Scientist: The target is a pyridoxamine 5'-phosphate oxidase family protein from Actinospicaceae: MSTSDTKPLAEIAPAQAIDLLASREVGRLVYTRRALPAITPVNYAVREGAVWIWTASTSSLAQAVRGAVVAFEVDEIDREARDGWSVVVLGVAELVVAPYELEQARELGPDPWVSGRREHLVRIPLQVVTGRRIGAAVADPAAAPAAARPGRLGSAAWSGLSEPLAPAGP

The starting binder is a nanobody, numbered sequentially along its chain: QVQLVESGGGLVQPRGSLRLSCAASGFNIRYFSMSWYRQAPGKEREMVSTIRHNGSITNYSDSVKGRFTISRDNAKNTVYLHMNSLKPEDTAVYYCNANDGYPIPWGQGTQVTVSS

Backbone model:
């Protein structure tokens, strides 16, 4: 690769972007909490036209996203090749809490990487799906590295990614 | 380009059978629940049957239960409706779609006509 070359940036058609979205296991939920942006890495699955995320019934995440417009982002960037892709989903998040509805939806949730309570499901419909690719030559999800795992970070560091370090908001 | 193409309709005698196909292109049906609908002249489109992404759950309207079977082949990106014991009341244009909030344009449908 020449030292001065740049790579093209291209849009990915929404249907192809959904394939990329489904090829990973961890993404970033972007939402508003107390008028401030929040970003939380989460395990997810793509099924039945939506992104599905397990959450605890008492989590601040579950309380903040119910009925709100959220964004969900997944990417894969190869630093050496300086190429990759990103996919963003925008949708009105729903929380599945009623036991009858939850039992019918249980198979839709992901297998979690981190131990924790799988009490409620967050559903993010694929209402708007956008994808971007650097190096537009190949849309091959199988070539992407294995999904990032929350492993070598300390437990406190991982759990702290979804929570403010100190109360500073309103 | 996202597209759904229905086929397999035709003129059939009462108590006859037909197999409808819905071929999807431009998107992958494996991420969606898929449904068949029908619309008779002068009536609203009604859901006939639905099938989950993995085939684990299927549902049918009362008017077709026991006579119609929905199935899917995700590898071929296709959904099927096997219709048995057809009645004149089944006469309609049949459509497929995914109703999971992702906007997929309706296809042209396939006409099923059951002679009286």
């Amino acid at each position: 690769m020449s030292t001065s070359d740049t790579k093209p940036l291209a849009e990915i058609a929404p249907a192809q972007a959904i394939d990329l979205l489904a090829s990973r296991e961890v993404g970033r939920l972007v939402y508003t909490r107390r008028a401030l942006p929040a970003i939380t890495p989460v395990n997810y699955a793509v099924r039945e036209g939506a992104v599905w995320i397990w959450t605890a019934s008492t989590s601040s995440l579950a309380q903040a996203v119910r009925g709100a417009v959220v964004a969900f982002e997944v990417d894969e960037i190869d630093r050496e090749a300086r190429d990759g892709w990103s996919v963003v989903v925008l949708g009105v998040a729903e929380l599945v809490v009623a036991p009858y509805e939850l039992e019918q939806a249980r198979e839709l949730g992901p297998d979690p990487w981190v131990s924790g309570r799988r009490e409620h499901l967050v559903r993010i419909p694929l209402q708007v799906v956008t994808g971007r690719r650097i190096g537009a030559a190949v849309a091959d999800p199988a070539a992407a590295p294995a999904a990032a795992r929350p492993g070598r970070l300390g437990s406190a560091a991982w759990s702290g990614l979804s929570e403010p370090l100190a109360p500073a908001g309103p | 380009q996202v597209q759904l193409v229905e086929s397999g309709g035709g003129l059939v005698q009462p108590r006859g059978s037909l197999r409808l196909s819905c071929a999807a292109s431009g998107f992958n049906i494996r991420y969606f629940s898929m449904s068949w609908y029908r619309q008779a002249p002068g009536k609203e489109r009604e859901m006939v049957s639905t099938i989950r992404h993995n085939g684990s759950i299927t549902n049918y309207s009362d008017s077709v239960k026991g006579r119609f079977t929905i199935s899917r082949d995700n590898a071929k990106n296709t959904v099927y409706l096997h219709m048995n014991s057809l009645k004149p009341e089944d006469t309609a244009v049949y459509y497929c779609n995914a109703n999971d909030g992702y906007p997929i344009p309706w296809g042209q449908g396939t006409q099923v006509t059951v002679s009286s």

Colleague: All structures and binding outcomes here are computed predictions, not measurements.

Scientist: The first mutant is G26P+F32Y, in the binder's CDR1 loop. G26 grazes target A15, and F32 rests on target G49. Does it bind more or less avidly?

Colleague: Less avidly, the prediction suggests, with no reliable pose. Proline may restrict the loop, or the added hydroxyl may fit poorly. The parent sequence stays unchanged unless a mutant improves on it.

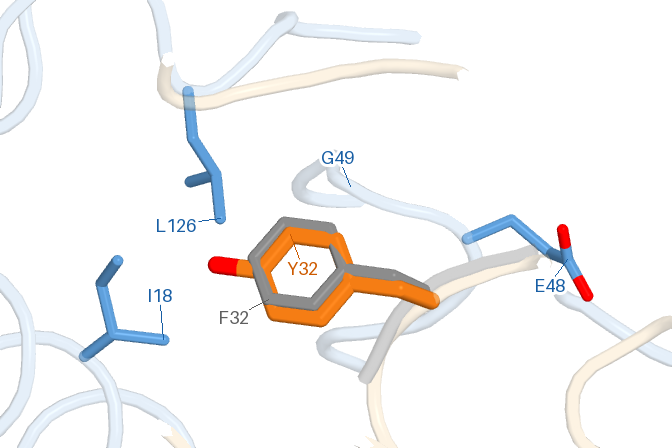
F32Y, with the old side chain gray, the new one orange, and target I18, E48, G49 and L126 blue. These views use one predicted model apiece and draw its polar contacts as dashes; the text follows the consensus of the predictions, so the two can differ.

Scientist: Binder R52, in CDR2, forms salt bridges with target E48 and E107 and hydrogen-bonds to the backbone of target Q104. Briefly: R52Y and binding?

Colleague: Greatly impairs it, as modelled. No convincing pose emerges, plausibly because tyrosine cannot complement those negative charges.

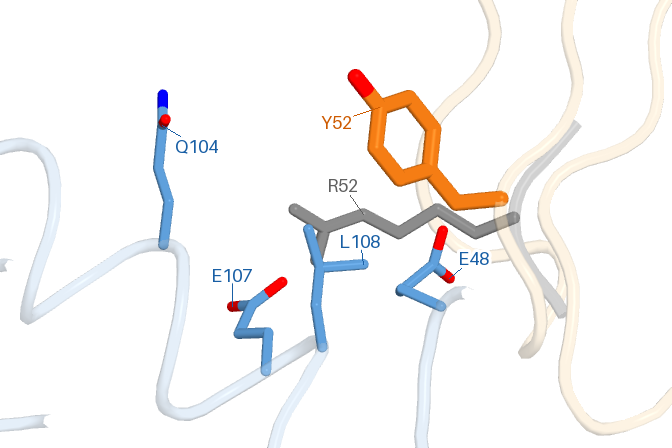
R52Y beside target E48, Q104, E107 and L108.

Scientist: Binder S33, in CDR1, hydrogen-bonds to target E48. Is S33N bad news for binding?

Colleague: Yes, very bad news in the prediction, and the binder's placement is uncertain. Asparagine can also hydrogen-bond, so its extra bulk may be the trouble.

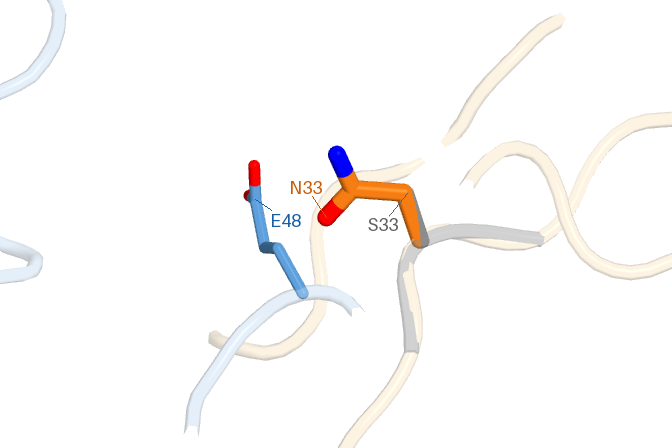
S33N laid onto the parent pose, beside target E48.

Scientist: R52Q replaces the arginine that pairs with target E48 and E107. More or less avid binding?

Colleague: Less avid, by prediction, with no dependable pose. Glutamine is polar but neutral, which suggests that arginine's charge or reach matters.

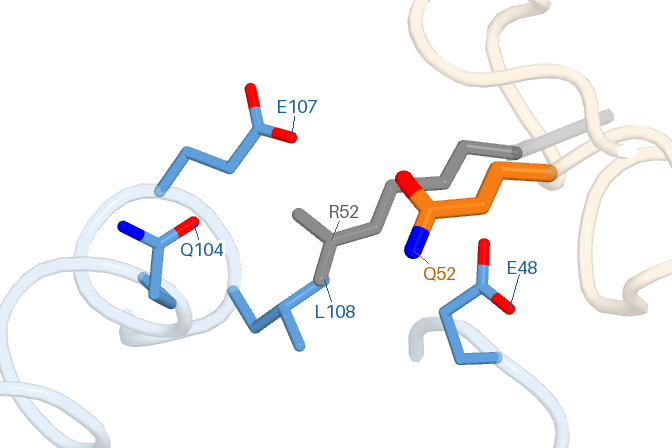
R52Q beside target E48, Q104, E107 and L108.

Scientist: Binder F32 touches target G49, while D100, in CDR3, lies against target E48 and G49. F32L+D100R and binding?

Colleague: Predicted to impair it severely, leaving the pose unresolved. Losing the aromatic ring or bringing positive charge near target R123 could be responsible.

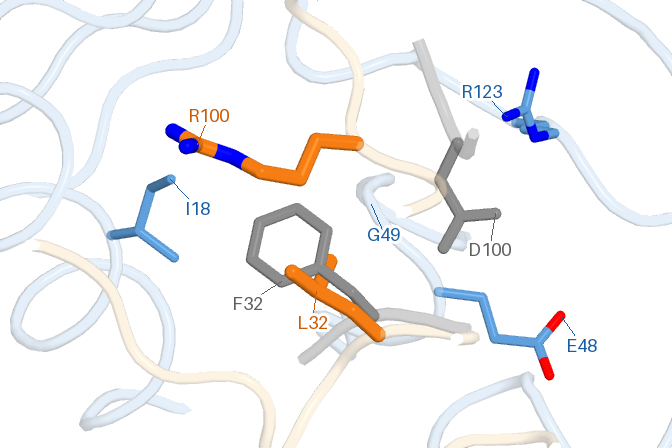
F32L+D100R overlaid on the parent pose, with target I18, E48, G49 and R123.

Scientist: Binder Y31 sits against target I18, D19, A22 and V46, hydrogen-bonding to D19 and, backbone to backbone, to target E48 and G49. Binder N54 just brushes target E107. Is Y31D+N54I bad news?

Colleague: Yes, predicted binding is far weaker, with no trustworthy pose. Aspartate may sacrifice packing and repel target D19, though N54I could contribute.

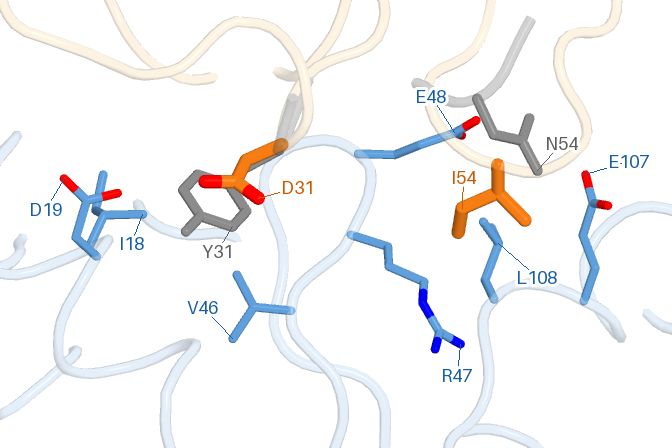
Y31D+N54I laid onto the parent pose, near target I18, D19, V46 and E107.

Scientist: Y31W alone enlarges the ring that meets target I18, D19, A22 and V46. Does it bind more or less avidly?

Colleague: Much less avidly, as computed, and no clear pose appears. Tryptophan may be too bulky, and it lacks tyrosine's hydroxyl.

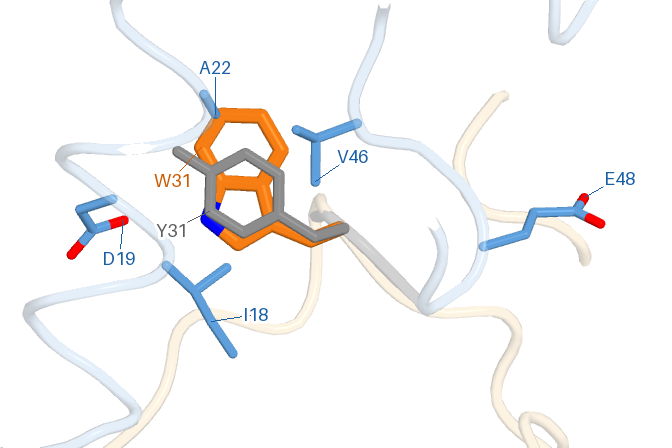
Y31W overlaid on the parent pose, with target I18, D19, A22 and V46.

Scientist: Binder F27, in CDR1, scarcely reaches target A15, and binder D100 contacts target E48 and G49. Briefly: F27R+D100N and binding?

Colleague: Sharply impairs it in the prediction. Without a reliable pose, the contacts cannot explain why, or which substitution is responsible.

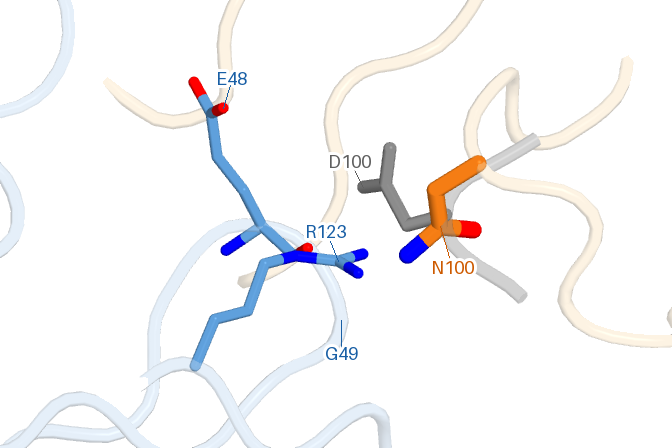
D100N laid onto the parent pose, near target E48, G49 and R123.

Scientist: F32V+D100Y changes two binder residues resting on target G49, with D100 also against target E48. Is that bad news?

Colleague: Yes, very bad news for modelled binding, and the pose is uncertain. Valine may leave a gap where the phenyl ring sits, but the two effects cannot be separated here.

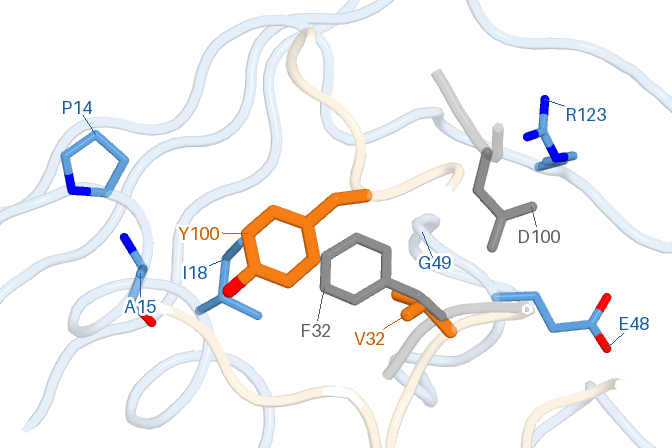
F32V+D100Y overlaid on the parent pose, with target I18, E48, G49 and R123.

Scientist: F27V shrinks the side chain that only skims target A15. More or less avid binding?

Colleague: More avid, the prediction suggests. V27 settles against target A15, and binder H53 gains a backbone hydrogen bond to target E48. A compact hydrophobic residue may let the loop sit closer. F27V joins the parent sequence.

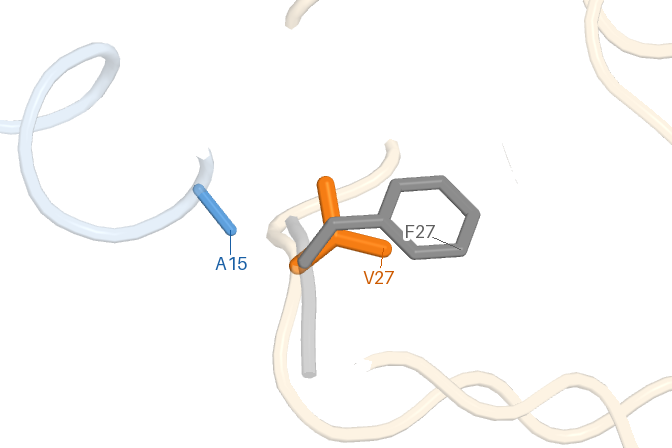
F27V beside target A15.

Scientist: Binder F32 contacts target G49. Y102, in CDR3, leans on target I18 and hydrogen-bonds to the backbone of target A15. F32R+Y102M and binding?

Colleague: Heavily impairs it, as predicted without any settled pose. Removing two aromatic rings probably costs packing, though either change could dominate.

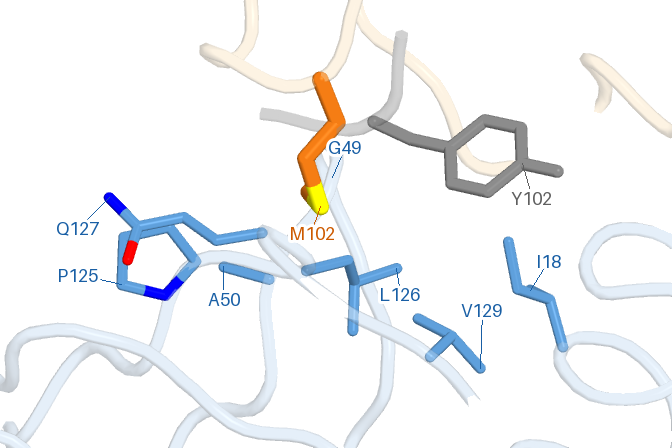
Y102M laid onto the parent pose, near target I18, P125, L126 and Q127.

Scientist: Binder S33 and H53 both hydrogen-bond to target E48, and H53, in CDR2, lies against target R47 and E48. Is S33A+H53Y bad news?

Colleague: No, it's good news for predicted binding. The pose shifts, and A33 hardly contacts target E48. Y53 keeps the backbone bond to E48, hydrogen-bonds to target R47, and packs against both and target L108, which binder R52 now touches too. Broader packing may outweigh the lost hydrogen bonds. Both substitutions enter the parent sequence.

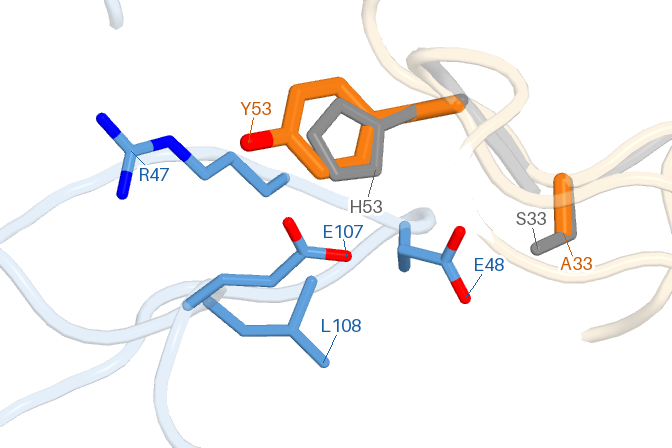
S33A+H53Y with target R47, E48, E107 and L108.

Scientist: F32H+Y53V replaces the ring on target G49 and the ring on target R47, E48 and L108. Does this mutant bind more or less avidly?

Colleague: Far less avidly, by prediction, with no credible placement. Valine may be too short to span that patch, and histidine too polar to replace phenylalanine.

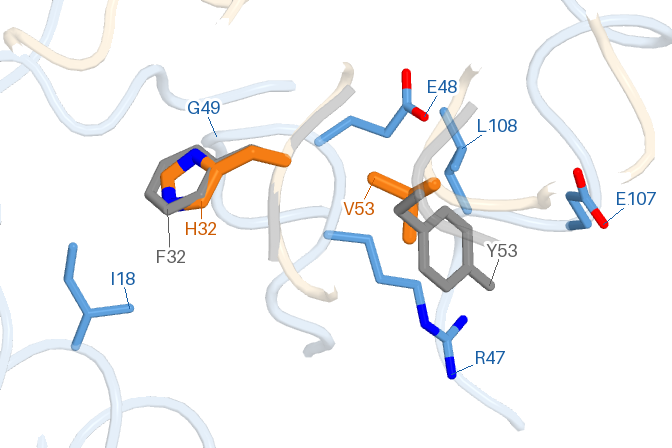
F32H+Y53V overlaid on the parent pose, with target R47, E48, G49 and L108.

Scientist: Binder Y31 now covers target I18, D19 and A22, still hydrogen-bonding to D19. Briefly: Y31N and binding?

Colleague: Greatly impairs it, as computed, and the pose is undetermined. A short polar side chain presumably cannot replace the ring's packing.

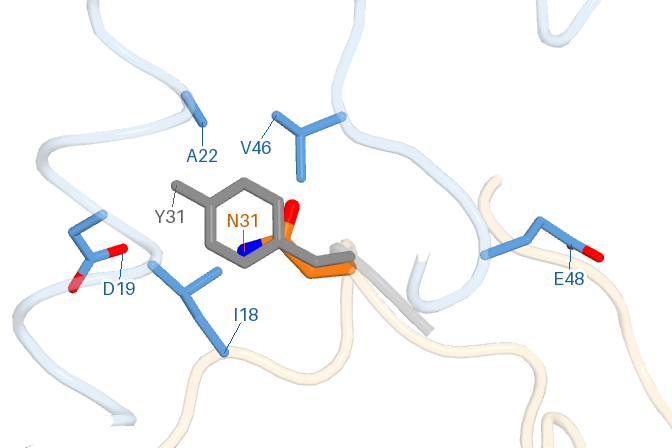
Y31N laid onto the parent pose, beside target I18, D19 and A22.

Scientist: Binder G26 grazes target A15, and binder D100 now only brushes target E48 and R123. Is G26R+D100Y bad news?

Colleague: No, it's good news in the prediction. In a shifted pose, R26 makes a backbone hydrogen bond to target Q16. Y100 hydrogen-bonds to target E94 and R123 and rests against target R123 and P125. Tyrosine seems to reach a patch that aspartate cannot, though R26 may share the credit. The earlier loss with D100Y may therefore reflect F32V or the different background. Both substitutions join the parent sequence.

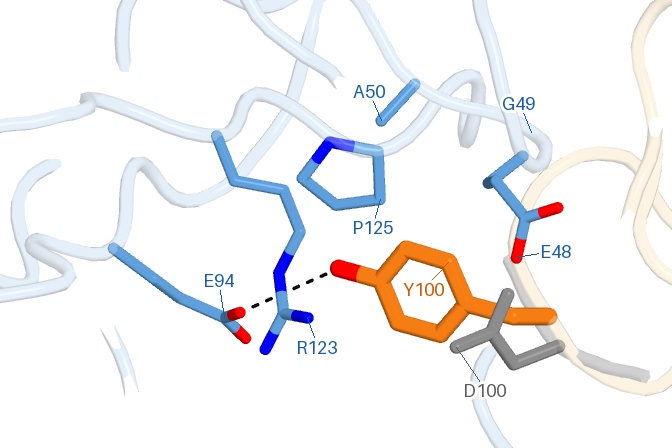
D100Y, with the earlier binder laid onto the mutant's pose, near target E48, E94, R123 and P125.

Scientist: Y31L+Y53H changes the tyrosine on target I18, D19 and A22 and the one on target R47, E48 and L108. More or less avid binding?

Colleague: Less avid, as modelled, and the pose moves. L31 keeps the backbone bonds to target E48 and G49, but packs only against target A22 and loses the hydrogen bond to target D19. H53 retains tyrosine's contacts and adds a hydrogen bond to target E48, so position 31 is the likelier cause.

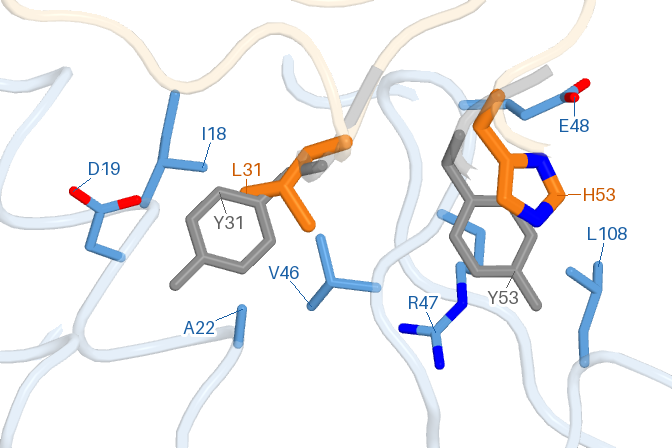
Y31L+Y53H with target I18, D19, A22, R47, E48 and L108.

Scientist: Binder Y100 engages target E94, R123 and P125, and binder Y102 lies on target P14 and I18. Is Y100R+Y102F bad news?

Colleague: Yes, very bad news for predicted binding. The pose shifts, with F102 keeping its packing and gaining a backbone-to-backbone hydrogen bond with target L126. R100 loses tyrosine's hydrogen bonds and sits against the equally positive target R123. Those losses and the repulsion probably explain the drop.

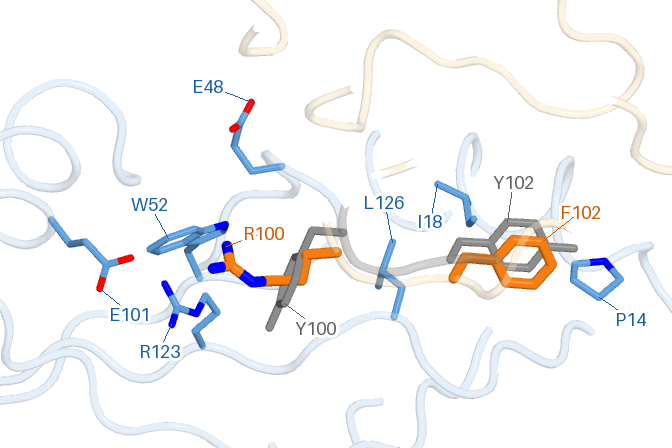
Y100R+Y102F with target P14, I18, R123 and L126.

Scientist: Which design comes out best overall?

Colleague: The one carrying G26R+F27V+S33A+H53Y+D100Y, predicted to bind far better than the start and with a confidently modelled interface: QVQLVESGGGLVQPRGSLRLSCAASRVNIRYFAMSWYRQAPGKEREMVSTIRYNGSITNYSDSVKGRFTISRDNAKNTVYLHMNSLKPEDTAVYYCNANYGYPIPWGQGTQVTVSS

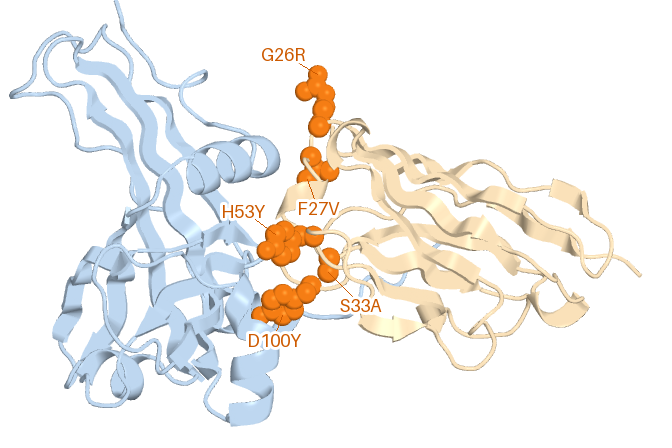
The final complex, with the target pale blue, the binder pale orange, and side chains that differ from the start as orange spheres.

Scientist: What does this target want from a binder?

Colleague: The predictions favor tyrosine at binder position 31, covering target I18, D19 and A22 while its backbone pairs with target E48 and G49, and arginine at 52, facing the target's acidic E48 and E107. They also favor a compact valine at 27, against target A15.

The remaining preferences rest largely on paired substitutions. Tyrosine at binder position 53 spans target R47, E48 and L108, alongside a small residue at 33. Tyrosine at 100 reaches target E94, R123 and P125, accompanied by arginine at 26. Binder F32 on target G49 and Y102 on target P14 and I18 look worth keeping, although neither is changed alone.

The predictions argue against asparagine or tryptophan at binder position 31, losing the charge at 52, added bulk at 33, and a positive charge at 100 beside target R123.